A helical minibinder against a Listeria LuxR family regulator

The starting design was a minibinder of 68 residues, modelled with its first and third helices against a LuxR family transcriptional regulator from Listeria. The target sequence may represent one domain of that protein. All structures and outcomes here were computed rather than measured, with each effect reflecting how a predicted interface was rated.

Target sequence: MNIDNICASKLKAIIISEIKNNHYETLRYVLFSEKDMTPFAVHLFWEDGNFIVNSRDERSYVVGKSFEFNSFEEAKEKFFRTLFLSVKRNRSDVEEGYQADYPSPLWQK

Starting design: MEPDYDEDELEDYMEDVEERVLDGEMTREEIAEALAIAERAASRFPNSRGMVPHLALLMRLLRRRLAR

Modelled complex:
């Protein structure tokens, strides 16, 4: 909460560039807006001296651990790993005839 | 996983299991063992707001794989 807007904008730009490089543009992710209620979103934000990475469910409640990092690079790595696993899980669910978390071209049949 | 694991260790374990099962790197016996571990963990922390839903999702995945 003491990270300034200019610093947050620079960090957002880094992440968005990597989102594009991985073709993750249609995934639900939220950067530095921890009160965003988008269901199933993967979050990265700053709180109380740490970068936080967590995930939301269909009701936008946090699922599992809120991971804390004092390094942006470590938080970014966890953030992208979380997205990677969500793609892998949703592809597997669709392949086996189960419903995905939400519609996305990344797991269309 | 250590028999007296904490919440951080459980989350790390769960993520590892999820990745391995989705990659097809677990035998049916390994999946059944992971499911038993997850079920015991769920009984240990029945009121944990974050852990309960994460364990439920993992157990669902593991059960679906065993039904294949």
């Amino acid at each position: 909460m003491n990270i300034d807007n200019i610093c947050a904008s620079k960090l957002k730009a880094i992440i968005i560039s990597e989102i594009k490089n991985n073709h993750y543009e249609t995934l639900r992710y939220v950067l530095f807006s921890e009160k965003d209620m988008t269901p199933f979103a993967v979050h990265l934000f700053w709180e109380d001296g740490n970068f936080i990475v967590n995930s939301r469910d269909e009701r936008s409640y946090v699922v599992g651990k809120s991971f804390e990092f004092n390094s942006f690079e470590e938080a970014k790595e966890k953030f992208f790993r979380t997205l990677f696993l969500s793609v892998k899980r949703n592809r597997s669910d669709v392949e086996e005839g189960y419903q995905a978390d939400y519609p996305s071209p990344l797991w269309q049949k | 996983m250590e028999p007296d694991y904490d919440e951080d260790e459980l989350e790390d374990y769960m993520e590892d299991v999820e990745e391995r099962v989705l990659d097809g790197e677990m035998t049916r016996e390994e999946i059944a063992e992971a499911l038993a571990i997850a079920e015991r963990a769920a009984s240990r922390f029945p009121n944990s707001r974050g852990m309960v839903p994460h364990l439920a999702l993992l157990m669902r995945l593991l059960r679906r794989r065993l039904a294949r």

Helix 1 of the binder presented a row of acidic side chains to a basic surface on the target. Binder D8 formed a salt bridge with target K65, E15 with K78 and R81, E18 with R89, E19 with R81, and D23 with K88. Among these charges, binder L22 rested against target K88 and R89, while binder E11 lay against target G64 and K65 and made a hydrogen bond to the K65 backbone.

Helix 3 spanned two other patches. Near its beginning it met a target loop, where binder G50 made a backbone hydrogen bond with G64 and binder H54 leaned on V63 and G64. At its far end the charges were reversed: binder R64 paired with target D93 and touched Y98, and binder R65 engaged target S92 and E96. Just beyond the helix, the binder's terminal R68 also paired with E96. Each design below made one replacement in the parent sequence, meaning the best sequence found up to that point.

1. A56T, in helix 3, left predicted affinity about the same. Neither alanine nor threonine kept up a contact with the target, so the added hydroxyl had no partner across the interface. Binder H54 lost its contact with target V63 at no evident cost. The starting design remained the parent sequence.

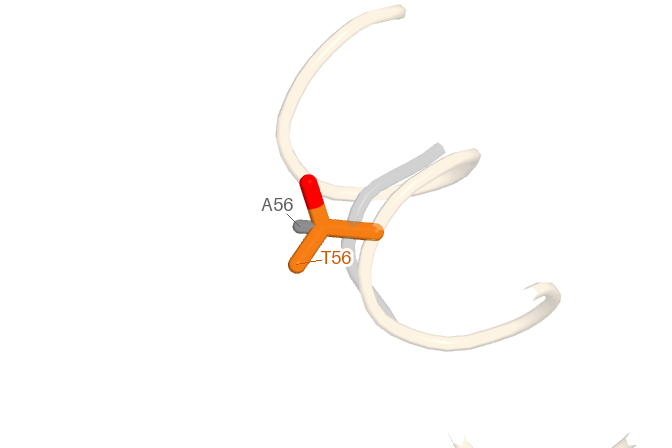
The A56T replacement, with no target residue near enough to be drawn; in the close-ups the old side chain is gray, the new one orange and target residues blue. The close-ups each come from a single predicted structure, whose polar contacts are dashed; the text counts only contacts that most of the models share.

2. With L22W, in helix 1, the design was predicted to bind worse. Leucine had covered target K88 and R89, and tryptophan spread onto L85 and S92 as well. New salt bridges joined binder R60 to target D93 and binder R64 to target E96. Helix 1, however, lost the bridges from its E15 to target R81 and from its D23 to target K88, along with the hydrogen bond made by its E11. The bulky ring may have disturbed the seating of this helix, and leucine was retained.

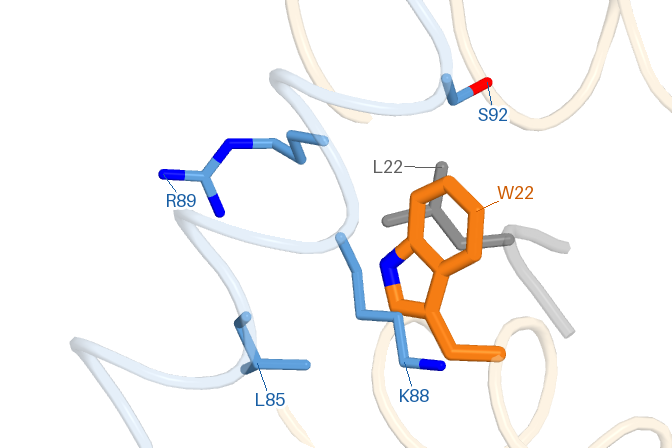
L22W beside target L85, K88, R89 and S92.

3. Predicted affinity was higher after A32R, in helix 2. Neither the old nor the new side chain had a lasting contact with the target, so the contacts do not explain the gain. An effect on the binder's own fold or overall charge is possible, but remains conjecture. A32R entered the parent sequence.

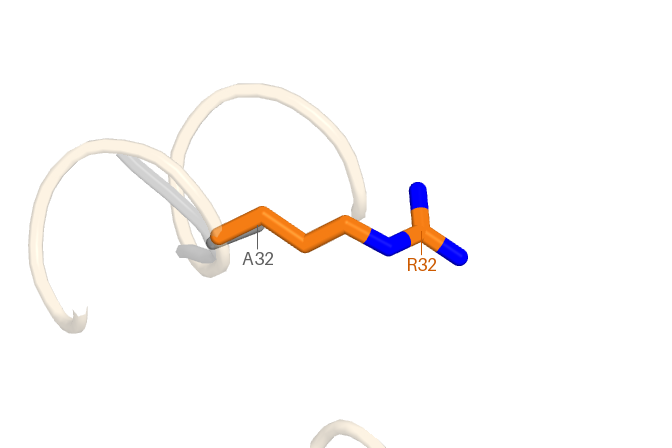
A32R, with no target residue close enough to be shown.

4. The L22F design had lower predicted affinity than the new parent sequence. Phenylalanine kept leucine's contacts with target K88 and R89 and added S92, and binder R60 again paired with target D93. Helix 1 gave up the salt bridge from its E18 to target R89, the contact of its E19 with target L85, and the E11 hydrogen bond. Both aromatic rings had thus touched more of the target while their neighbours lost partners, which suggests that extra bulk here came at the expense of the surrounding polar contacts. The replacement was dropped.

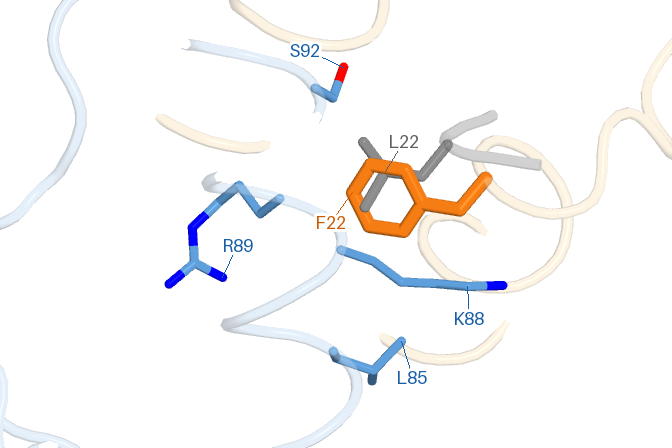
L22F with target L85, K88, R89 and S92.

5. E18D, in helix 1, gave a design predicted to bind worse. Glutamate had formed a salt bridge with target R89, whereas aspartate found no stable partner. Binder E15 also lost its bridge to target R81 and its contact with L85. Aspartate carries the same charge on a chain one methylene shorter, so the likely shortcoming was reach. Glutamate stayed.

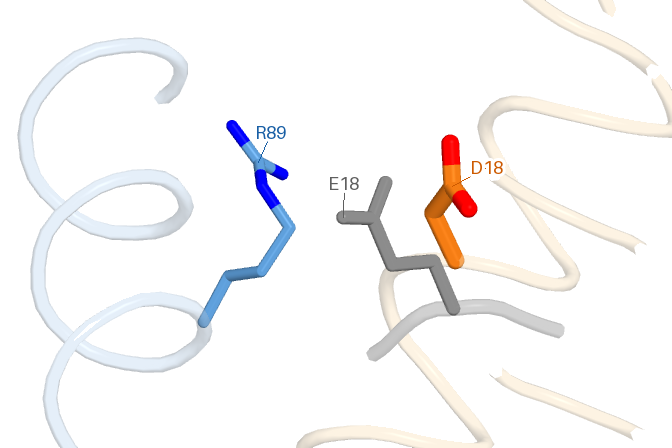
E18D and target R89.

6. The replacement R64L, in helix 3, lowered predicted affinity. Leucine still lay against target Y98, as arginine had, but could not reproduce the salt bridge to target D93. A new bridge between binder D16 and target R81 did not make up the difference. Arginine probably suited this site because it offered both a surface for the tyrosine and a charge for the aspartate, and it was kept.

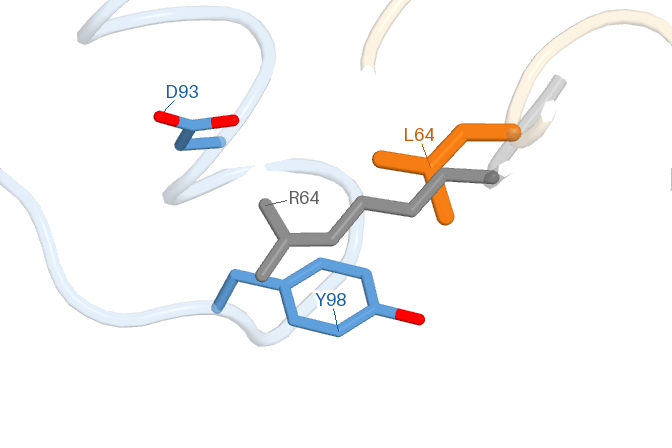
R64L next to target D93 and Y98.

7. A design carrying E11L, in helix 1, was predicted to bind worse. Glutamate had touched target G64 and K65 and formed a hydrogen bond with the K65 backbone. Leucine, whose side chain cannot make such a bond, only rested against K65, and binder H54 lost its contact with target G64. The binder's hold on this loop appeared to have loosened, and the replacement was set aside.

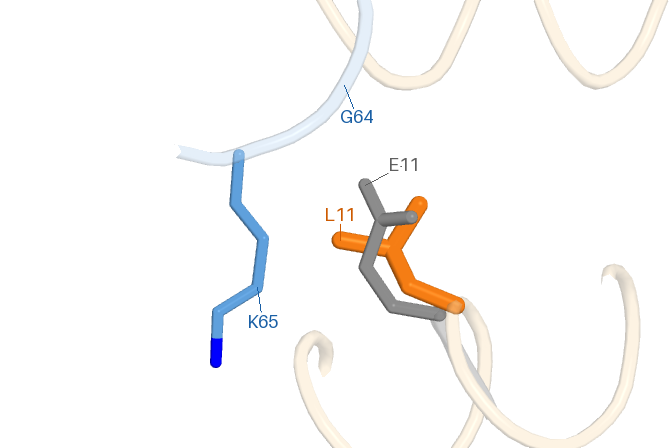
E11L alongside target G64 and K65.

8. With R65K, in helix 3 of the binder, predicted affinity was far higher. Lysine preserved both of arginine's interactions, the hydrogen bond to target S92 and the salt bridge to target E96, and also settled against E96. Its compact amino group may have fitted between these partners more comfortably than the broad guanidinium group, although the visible change was small for so large an effect. R65K joined A32R in the parent sequence.

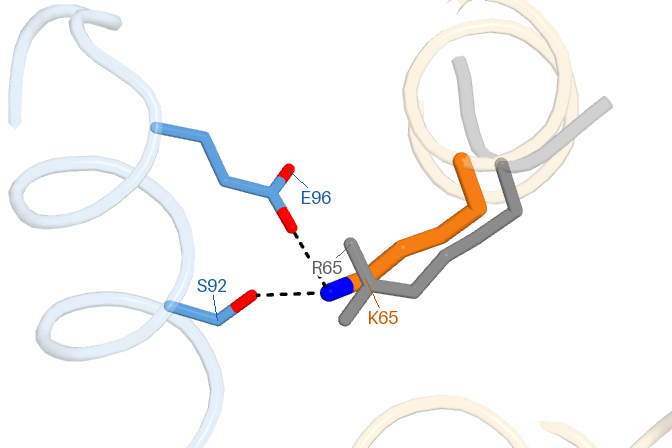
Binder R65K with target S92 and E96.

9. L57Q, in helix 3, made no appreciable difference to predicted binding. Leucine had only grazed target V63, and glutamine made similarly faint contact with target D57 and V63. With so little of either side chain engaged, the change from nonpolar to polar presumably had little to act on. The parent sequence kept leucine.

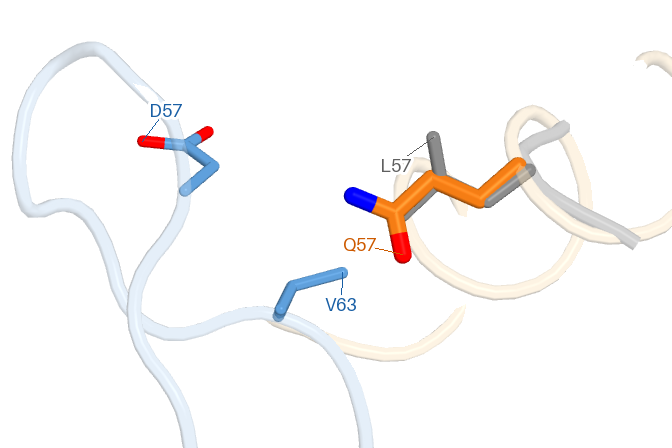
Binder L57Q near target D57 and V63.

10. The P53I design, altered early in helix 3, was predicted to bind better. Proline had scarcely reached target V63, whereas isoleucine fitted against target D57, Y61 and V63. Its neighbours gained contacts too: binder R49 with target Y61, binder M51 with target G64, and binder L57 with target V63. A larger hydrophobic side chain probably filled space beside the loop, and removing proline, which lacks a backbone amide hydrogen, may also have helped the helix. P53I was carried forward.

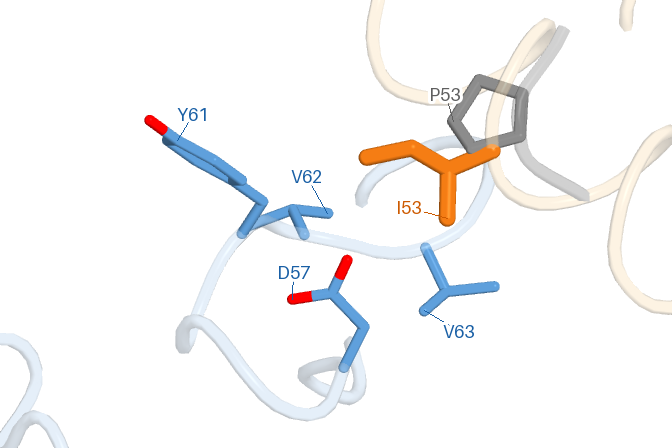
P53I against target D57, Y61, V62 and V63.

11. After I53L, predicted affinity was essentially unchanged. Leucine maintained the contacts with target D57 and V63 but not the one with Y61. The site therefore seemed to accept either branching pattern in an aliphatic side chain of this size, and direct contact with Y61 from this position appeared dispensable. Isoleucine remained in the parent sequence.

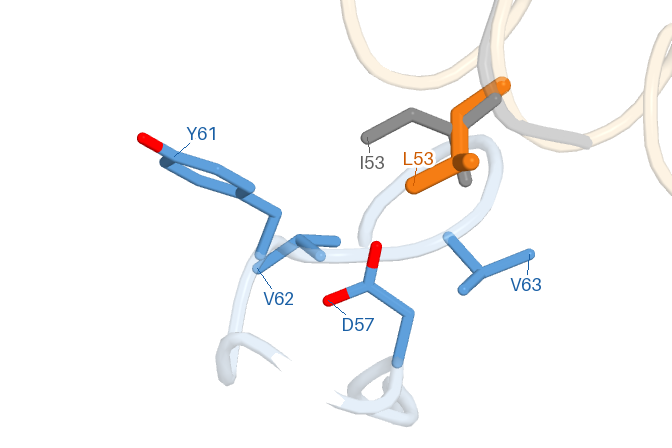
I53L with target D57, Y61, V62 and V63.

12. The L22V design was predicted to bind about as well as the parent sequence. Valine lay against target K88 and R89 just as leucine had, and binder E19 gained a salt bridge to K88. Taken with the two aromatic replacements, this suggested that position 22 could shrink more safely than it could grow. Valine brought no advantage and was not adopted.

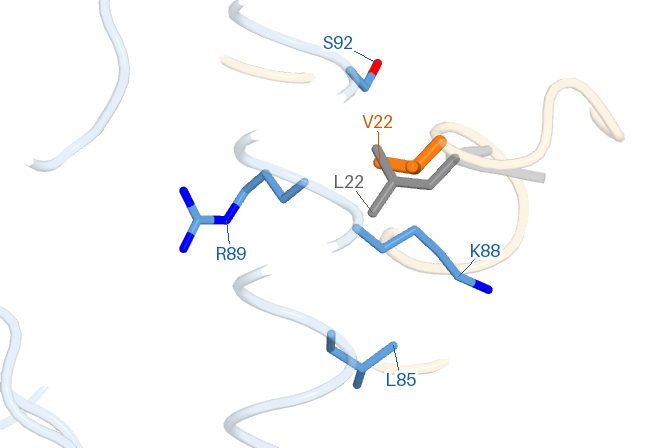
L22V shown with target L85, K88, R89 and S92.

13. R68M, at the binder's C terminus, was neutral for predicted affinity. Arginine had both touched target E96 and formed a salt bridge with it, and methionine kept only the touch. The bridge may have been worth little because it came from a loose chain end, and because binder K65 already paired with the same glutamate. The parent sequence did not change.

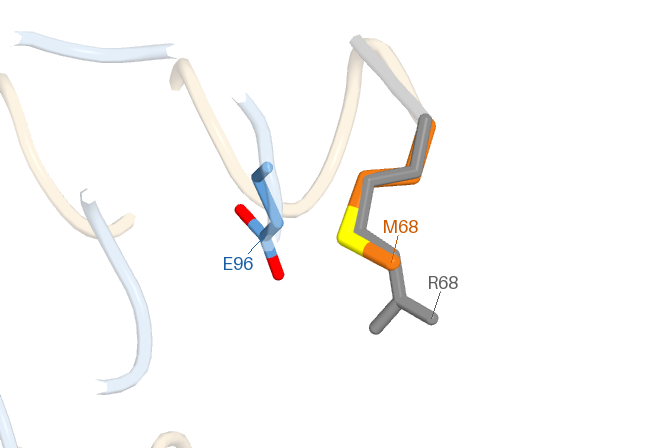
R68M and target E96.

14. E11L, tried again in a parent sequence that now included R65K and P53I, left predicted affinity about level. In this setting glutamate bonded to the backbone of target K65 and lay against K65 and F67. Leucine gave up the hydrogen bond but touched target G64, K65 and F67, a broader surface than in design 7, which may have offset the loss. Elsewhere, binder D23 settled against target K88 and binder M51 parted from target G64. Glutamate was retained, but the comparison showed that the predicted cost of a replacement can depend on the rest of the sequence.

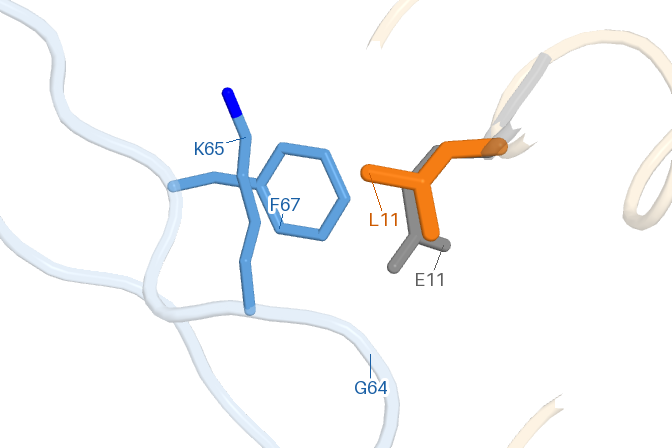
E11L beside target G64, K65 and F67.

15. With D8W, in helix 1, the design was predicted to bind neither better nor worse. Aspartate's salt bridge to target K65 gave way to contacts between the tryptophan and target K65 and F67. Binder E7 formed its own bridge to that lysine, and binder M51 also came into contact with it. The neighbouring acid and the added packing may together have compensated for the missing charge. The replacement was not kept.

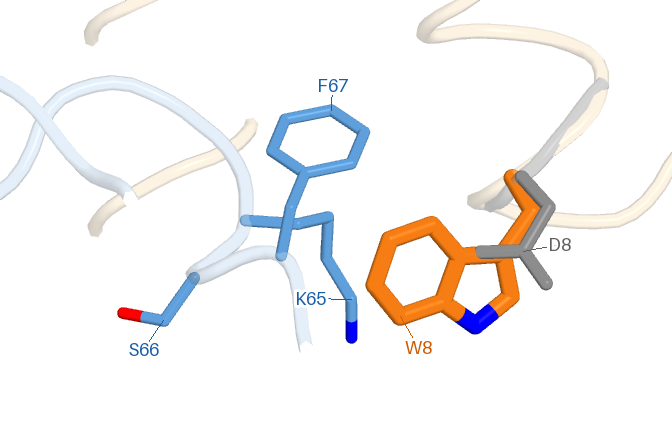
D8W next to target K65, S66 and F67.

16. Predicted affinity held steady with R68Q. Glutamine made a hydrogen bond to target E96 in place of arginine's salt bridge and packing. Binder D23 gained close contact with target K88, while binder M51 and K65 no longer pressed against target G64 and E96, respectively. As with methionine, a positive side chain at the terminus appeared unnecessary. The parent sequence stood.

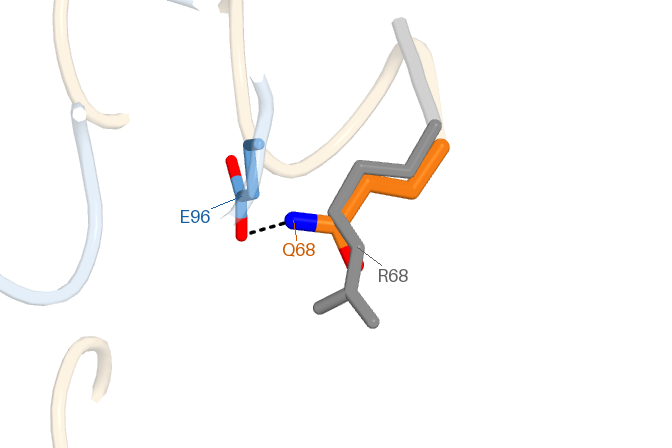
R68Q with target E96.

The best sequence overall was that of design 10, which combined A32R, P53I and R65K. It was predicted to bind far better than the starting design, and its interface was modelled with confidence.

Final design: MEPDYDEDELEDYMEDVEERVLDGEMTREEIREALAIAERAASRFPNSRGMVIHLALLMRLLRRKLAR

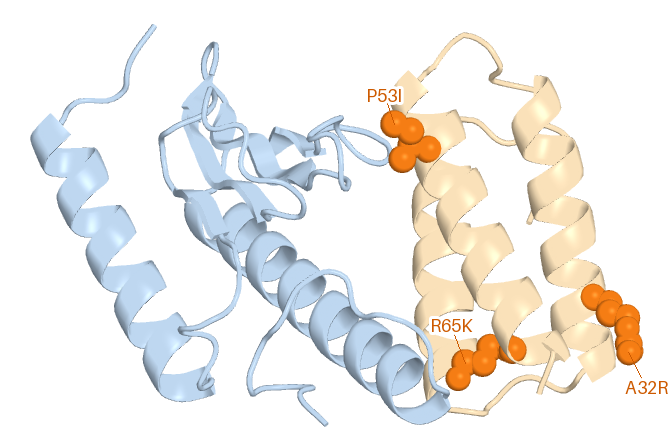
The whole final complex, with the target in pale blue, the binder in pale orange and the side chains changed by A32R, P53I and R65K as orange spheres.

For this target, the predictions favored a binder that matched three surfaces. Against the basic helix bearing target K78, R81, K88 and R89, the best design placed acids at binder positions 15, 18, 19 and 23. Only 18 was varied among these, and there glutamate was preferred to the shorter aspartate. Position 22 suited a modest aliphatic side chain, leucine or valine. At the target loop around Y61, V63 and G64, the predictions favored isoleucine or leucine at binder position 53, set among the contacts of binder G50 and H54. Glutamate was the safer choice at binder position 11, although leucine matched it in the later background.

Against target S92, D93, E96 and Y98, the favored binder residues were arginine at 64 and, most markedly, lysine at 65. Arginine at 32 also helped, for no reason visible at the interface, while positions 8, 56, 57 and 68 tolerated the replacements tried. The predictions argued against aromatic bulk at 22, a shortened acid at 18, proline at 53, and trading the salt bridge at 64 for nonpolar contact alone.